Nanobody mutations against a phosphoesterase

The target is a phosphoesterase from Gammaproteobacteria: MKIGLLADTHMPGSIRELWPQVYDAFSGVDHILHAGDLHTLEVVDELGKLAPTIVSRGNGDAGIIDERIEDTWIMEWEGIRLAMIHHFPTPGKKPAEIIEAKIDRLFDRDRPDVIVYGHTHDESIHLHRDVLLVNPGSPTLPKNQSTRRGTIGLLDIEAGHVTASLFQITEGGIADHPVYTPVVRQPAG

The starting nanobody, numbered sequentially along its chain: EVQLVESGGRLVRTGGSLRLSCAASGFTFSDYRMGWFRQAPGKEREVVAAIWIDGGLTWHADFVKGRFTISRDNAKNTVYLQMNSLKPEDTAVYYCAALPAGGSAFDADYWGQGTQVTVSS

Here is the predicted structure of the unmutated complex.
């Protein structure tokens, strides 16, 4: 199973249409997860032409009522428990105990194997103990600085393994991320 | 011919429970998201709940969370709405709809005729 990841598109304020490279990269994925800050539903409709798309509500999405948008999503695909939420503390900037306490507060007895989040426009992958934490960043407004080609993510679920990858959007297509190499979460056993 | 046939709507008292069913035919039911909508007199139609094709993903509007539960049985080509703790504000015609996998709920491919739910004081 392949899952496309993006967040913080801020459309149409950032750009009117996603970069064509995003649609090419997400061609053939089974699902698309958008970790919030849409500003408009048009980006969800366009991504939905490729695959079923759901969104975690971001700061700019207040008041949108749509069945594809919720504050927190919890799902189970191929035995992997995934959660998506717009706000989550950045691993590496916060102590492991703070990250653990946040997981317990948000998910309690439904501890996820993977958390997808956004908000910061700062892409990252962290393996926090047995939880894979992924921020795909913004494809359109990287670092929340200027409109330019940013990043997207991918999850690959196979045989109980989850691989998270980040990609940089370039003029010529999609390139491997210069800092974040793919991270594999193995089955806990 | 595509058909969506809702059933189970009736008069119930406040605090009561009701289960709606929607039987589908004439299309590949397991390829569609399914939704329940409602429309009260003089109001716009609103989405109540949705369920994705794998059945593991559901959405409920805030005004029904904790009270209503959508479910599906792909073997029976049927979608359900379990309605608990009914309030007079829940009085409406309830519609089921077949939703494309990637689109808005309001861009449904097929609609049912509706079933009337009336909640009395």
């Amino acid at each position: 199973m392949k899952i496309g990841l993006l967040a913080d598109t801020h459309m149409p304020g950032s750009i009117r249409e996603l970069w064509p490279q995003v649609y090419d990269a997400f061609s053939g994925v089974d699902h698309i997860l958008h970790a919030g800050d849409l500003h408009t539903l048009e980006v969800v409709d366009e991504l939905g032409k490729l695959a079923p798309t759901i969104v975690s509500r971001g700061n700019g999405d207040a008041g949108i009522i749509d069945e594809r948008i919720e504050d927190t999503w919890i799902m189970e695909w191929e035995g992997i428990r995934l959660a998506m939420i717009h706000h989550f503390p950045t691993p590496g900037k916060k102590p492991a105990e703070i990250i653990e306490a946040k997981i317990d507060r948000l998910f309690d007895r439904d501890r996820p194997d993977v958390i997808v989040y956004g908000h910061t426009h700062d892409e990252s992958i962290h393996l926090h103990r047995d939880v894979l934490l992924v921020n795909p960043g913004s494809p359109t407004l990287p670092k929340n600085q200027s409109t330019r080609r940013g990043t997207i993510g991918l999850l690959d679920i196979e045989a109980g393994h989850v691989t998270a990858s980040l990609f940089q959007i370039t003029e010529g297509g999609i390139a491997d991320h210069p800092v974040y190499t793919p991270v594999v979460r193995q089955p806990a056993g | 011919e595509v058909q969506l046939v809702e059933s189970g709507g009736r008069l119930v008292r406040t605090g009561g429970s009701l289960r709606l069913s929607c039987a589908a035919s004439g299309f590949t039911f397991s390829d569609y998201r399914m939704g329940w909508f409602r429309q009260a007199p003089g109001k716009e139609r609103e989405v109540v709940a949705a369920i994705w094709i794998d059945g593991g993903l559901t959405w409920h509007a805030d005004f029904v969370k904790g009270r209503f539960t959508i479910s599906r049985d792909n073997a029976k080509n049927t979608v359900y709405l379990q309605m608990n703790s009914l309030k007079p504000e829940d009085t409406a015609v309830y519609y089921c709809a077949a939703l494309p996998a990637g689109g808005s709920a309001f861009d449904a491919d097929y609609w049912g005729q509706g079933t009337q739910v009336t909640v009395s004081s």

Every structure and binding outcome here comes from computation, not measurement.

What does the mutation G103L do in the nanobody's CDR3 loop?

Prediction: Affinity is computed to decrease sharply, so the starting design remains the current lead. G103 only grazes the target's E67 and R68, yet the leucine mutant cannot be placed reliably on the target. The loop may need glycine's small size or backbone freedom here.

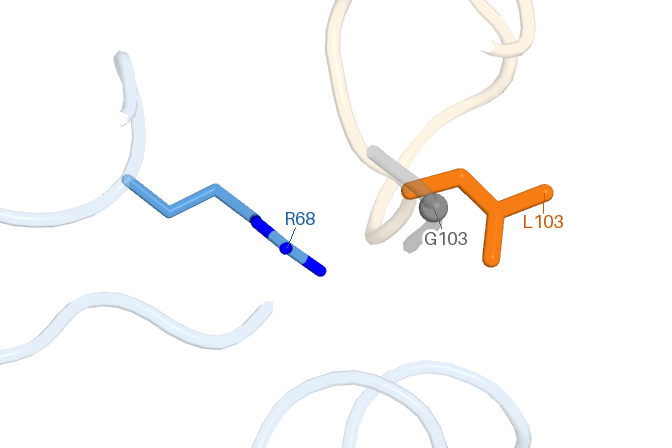
G103L beside target R68, with the old side chain in gray, the new one in orange and the target in blue. Only one of the repeated predictions is pictured each time, with dashes for its possible hydrogen bonds; only those that persist from model to model count as bonds in the text.

How does F106K, also in CDR3, compare?

Prediction: Predicted affinity increases, and this mutant becomes the current lead. Neither the phenylalanine nor the lysine keeps a steady contact with the target, so the contacts do not explain the gain.

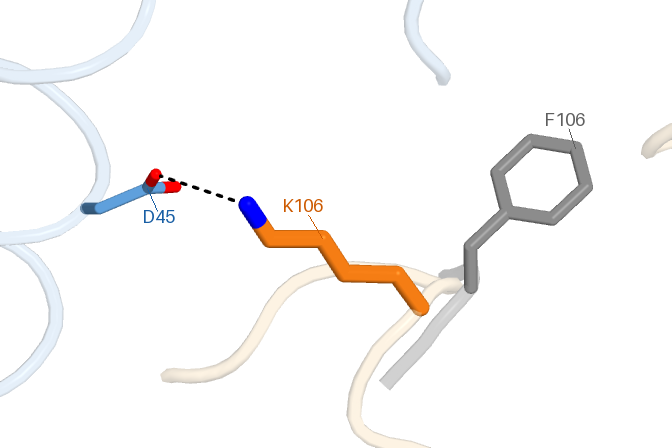
F106K, shown with target D45.

With K106 carried forward, what follows from L57G in CDR2?

Prediction: There is a large decrease in predicted affinity. L57 rests against the target's I54 and W73, both hydrophobic strand residues. Glycine has no side chain to cover them, which may be why the mutant has no dependable binding arrangement.

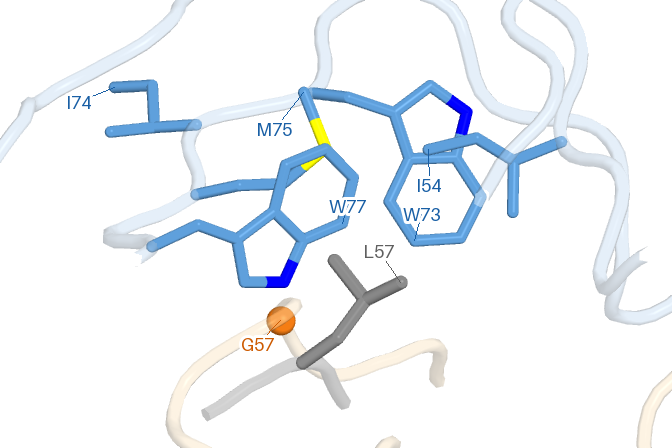
L57G with target residues I54, W73, M75 and W77.

What happens when CDR3 takes the mutation S104Y?

Prediction: Predicted affinity decreases steeply. S104 brushes the target's D45, E67 and R68, whereas with tyrosine the nanobody's placement becomes uncertain. A bulky ring probably fits poorly among these charged residues.

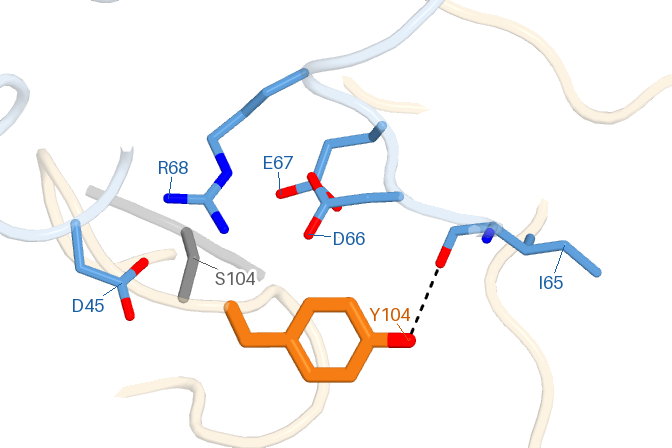
S104Y near target D45, E67 and R68.

What is the effect of W59N in CDR2?

Prediction: The mutation greatly decreases predicted affinity. W59 lies against the target's D66, E67 and W73 and hydrogen bonds to the backbone of D66 and I69. No convincing complex emerges with asparagine, which can form hydrogen bonds but likely lacks the reach and broad surface of tryptophan.

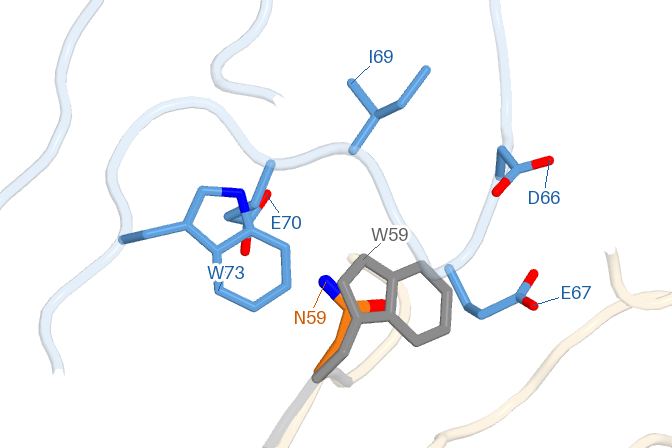
W59N with target D66, E67, I69 and W73.

How does the CDR3 mutant A105H fare?

Prediction: Its predicted affinity decreases, and alanine stays. A105 sits against target E67 and hydrogen bonds to it through the nanobody's backbone. Histidine keeps these interactions and adds a hydrogen bond to E67, so the contacts alone do not account for the loss. Accommodating the ring may cost more than the bond returns.

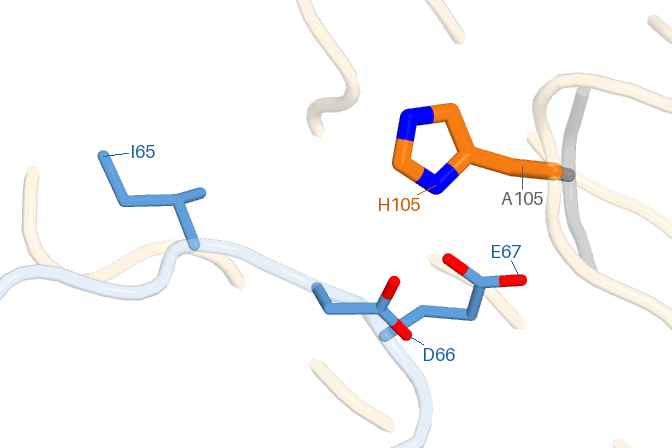
A105H alongside target I65, D66 and E67.

What does G102S, earlier in the same loop, do?

Prediction: Predicted affinity is essentially unchanged, and the current lead keeps glycine. G102 skims the target's G48, A51 and P52. Serine settles against G48, and the nanobody's G103 gains a backbone hydrogen bond to target R68, but these contacts bring no clear advantage.

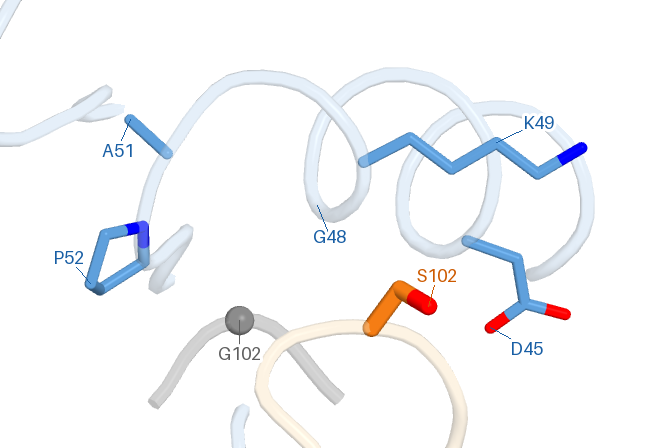
G102S with target G48, A51 and P52.

What comes of W52L in CDR2?

Prediction: A sharp decrease in predicted affinity follows. The nanobody's W52 presses on target I54 and E67, and the leucine mutant finds no well-defined position on the target. Leucine is hydrophobic too, which suggests that the size and flat shape of the ring matter.

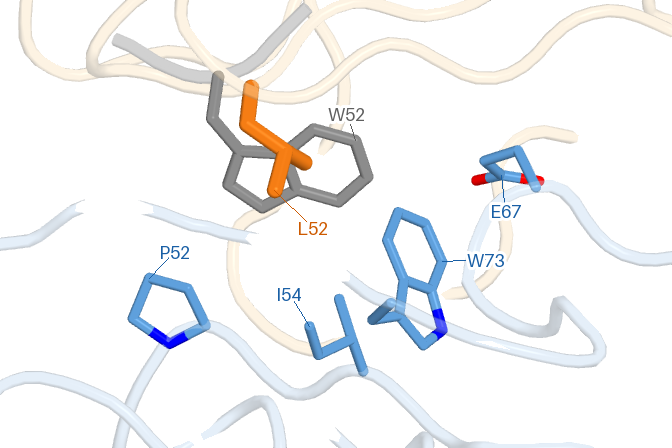
W52L among target P52, I54, E67 and W73.

Back in CDR3, how does A105T compare with the current lead?

Prediction: Predicted affinity decreases by a wide margin. Alanine's close contact and backbone hydrogen bond with target E67 give way to a complex too uncertain to interpret. The larger histidine does less harm, so size cannot be the whole reason. Threonine's branching next to the backbone may be especially awkward here.

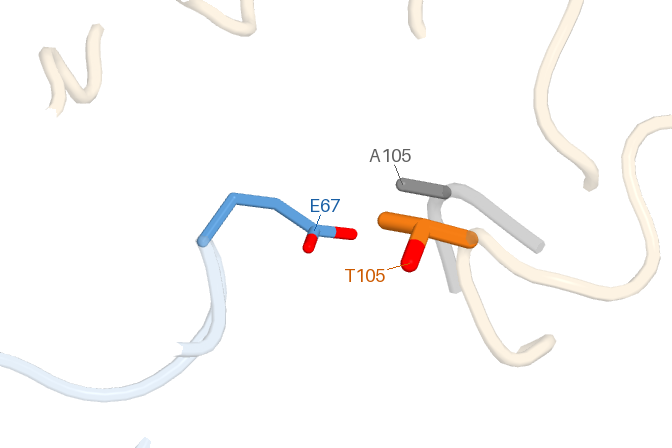
A105T next to target E67.

What does G102Q do in CDR3?

Prediction: It decreases predicted affinity and is not kept. Glutamine lies against the target's A51 and P52, which glycine only brushes. Since serine is tolerated, the cost may come from fitting in a longer side chain more than from losing glycine itself.

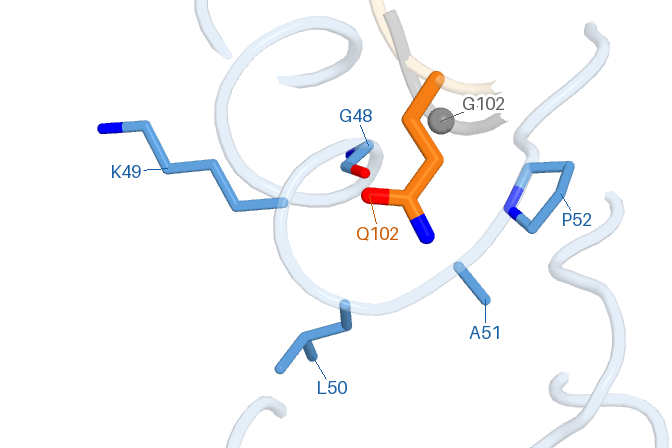
G102Q with the target stretch from G48 to P52.

What happens with T58R in CDR2?

Prediction: An increase in predicted affinity makes this mutant the current lead, carrying R58 together with K106. Threonine and arginine both make only glancing contact with target W73, so direct contacts leave the gain unexplained. Added positive charge might suit the target's acidic D66, E67 and E70 from a distance.

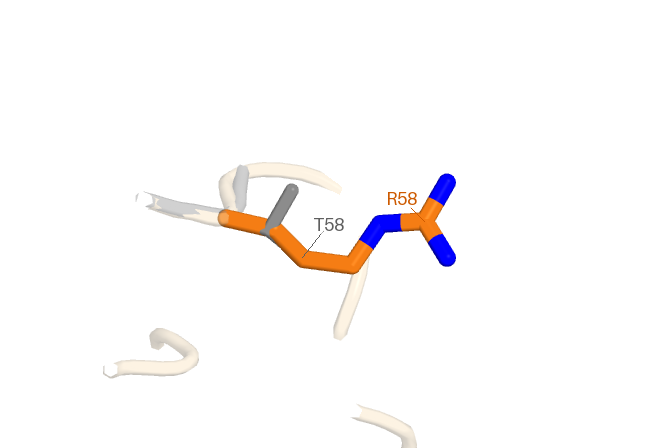
T58R, with no target residue close enough to be drawn.

On this background, how does G102H in CDR3 fare?

Prediction: Predicted affinity decreases, so glycine stays. In the current lead, G102 lightly touches target G48, P52 and R68. Histidine leans on G48, A51 and P52 and hydrogen bonds to the backbone of G48. As with glutamine, closer contact does not help, perhaps because a large side chain displaces the loop.

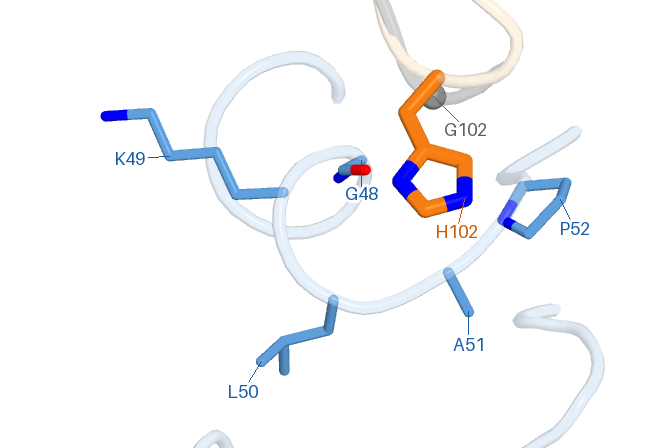
G102H beside target G48, A51 and P52.

What is the effect of R33K in CDR1?

Prediction: The mutation increases predicted affinity and joins R58 and K106 in the current lead. Lysine preserves arginine's salt bridge with target E67 and also nestles against that residue. The hydrogen bond from nanobody D54 to target W77, present in the starting design, reappears. The shorter side chain may allow a closer fit.

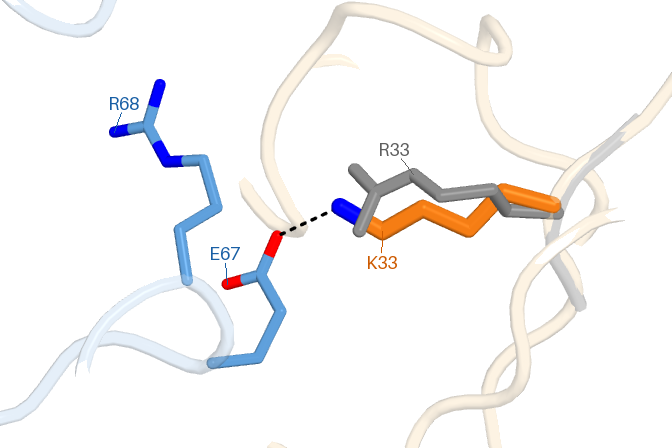
R33K with target E67 and R68.

With K33 in place, what does W52N do in CDR2?

Prediction: Predicted affinity decreases greatly. The nanobody's W52 now contacts target I54, E67, R68 and W73, while the asparagine mutant has no reliable placement. A small polar side chain probably cannot fill the space between these strand and loop residues.

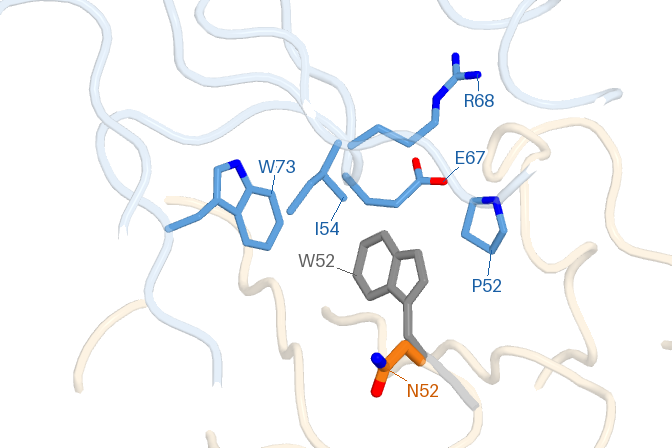
W52N laid onto the earlier design's pose, with target I54, E67, R68 and W73.

And how does W52L fare in this same background?

Prediction: Once again the decrease in predicted affinity is large, and tryptophan stays. Its contacts with target I54, E67, R68 and W73 give way to a poorly defined complex. R58 and K33 do not appear to compensate for losing the ring.

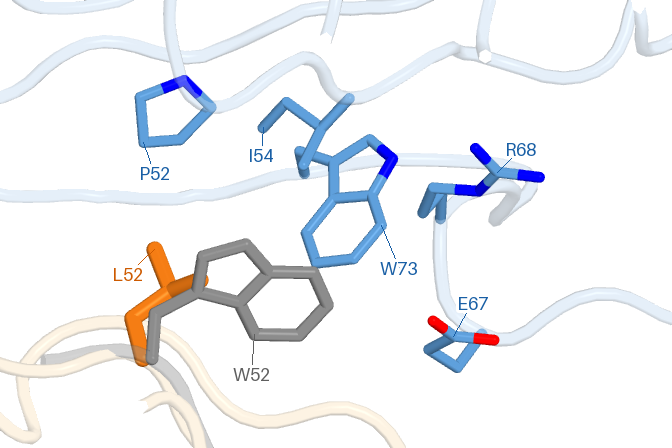
W52L laid onto the earlier design's pose, showing target I54, E67, R68 and W73.

The best design overall carries R33K, T58R and F106K. Its predicted affinity is far higher than that of the starting design, and its interface is modelled with moderate confidence.

Its sequence is: EVQLVESGGRLVRTGGSLRLSCAASGFTFSDYKMGWFRQAPGKEREVVAAIWIDGGLRWHADFVKGRFTISRDNAKNTVYLQMNSLKPEDTAVYYCAALPAGGSAKDADYWGQGTQVTVSS

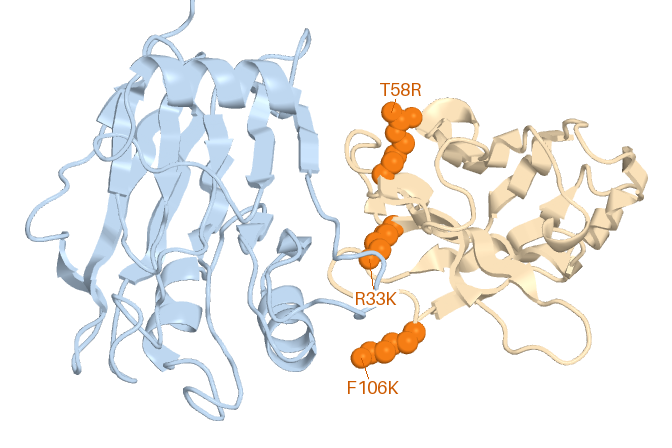
The whole final complex, with the target in pale blue, the nanobody in pale orange and the side chains that differ from the start as orange spheres.

Against this target, the predictions favor large hydrophobic side chains in CDR2. The nanobody's W52, L57 and W59 together cover the target's strand residues I54, W73, M75 and W77 and the loop from D66 to I69. Target E67 is a focal point, met by the nanobody's A50 and both of those tryptophans, the backbone of A105 and a salt bridge from position 33, where lysine is preferred to arginine. Nanobody D54 adds a hydrogen bond to target W77, and framework K65 forms a salt bridge with target E70.

The predictions also favor arginine at nanobody position 58 and lysine at 106, for reasons the contacts leave open; K106 even ends up near the like-charged target R68. Elsewhere in CDR3 they favor small residues: glycine or serine at 102, glycine at 103, serine at 104 and alanine at 105. They argue against shrinking the nanobody's W52, L57 or W59, and against bulky or branched side chains at 102 to 105, even where those add contacts.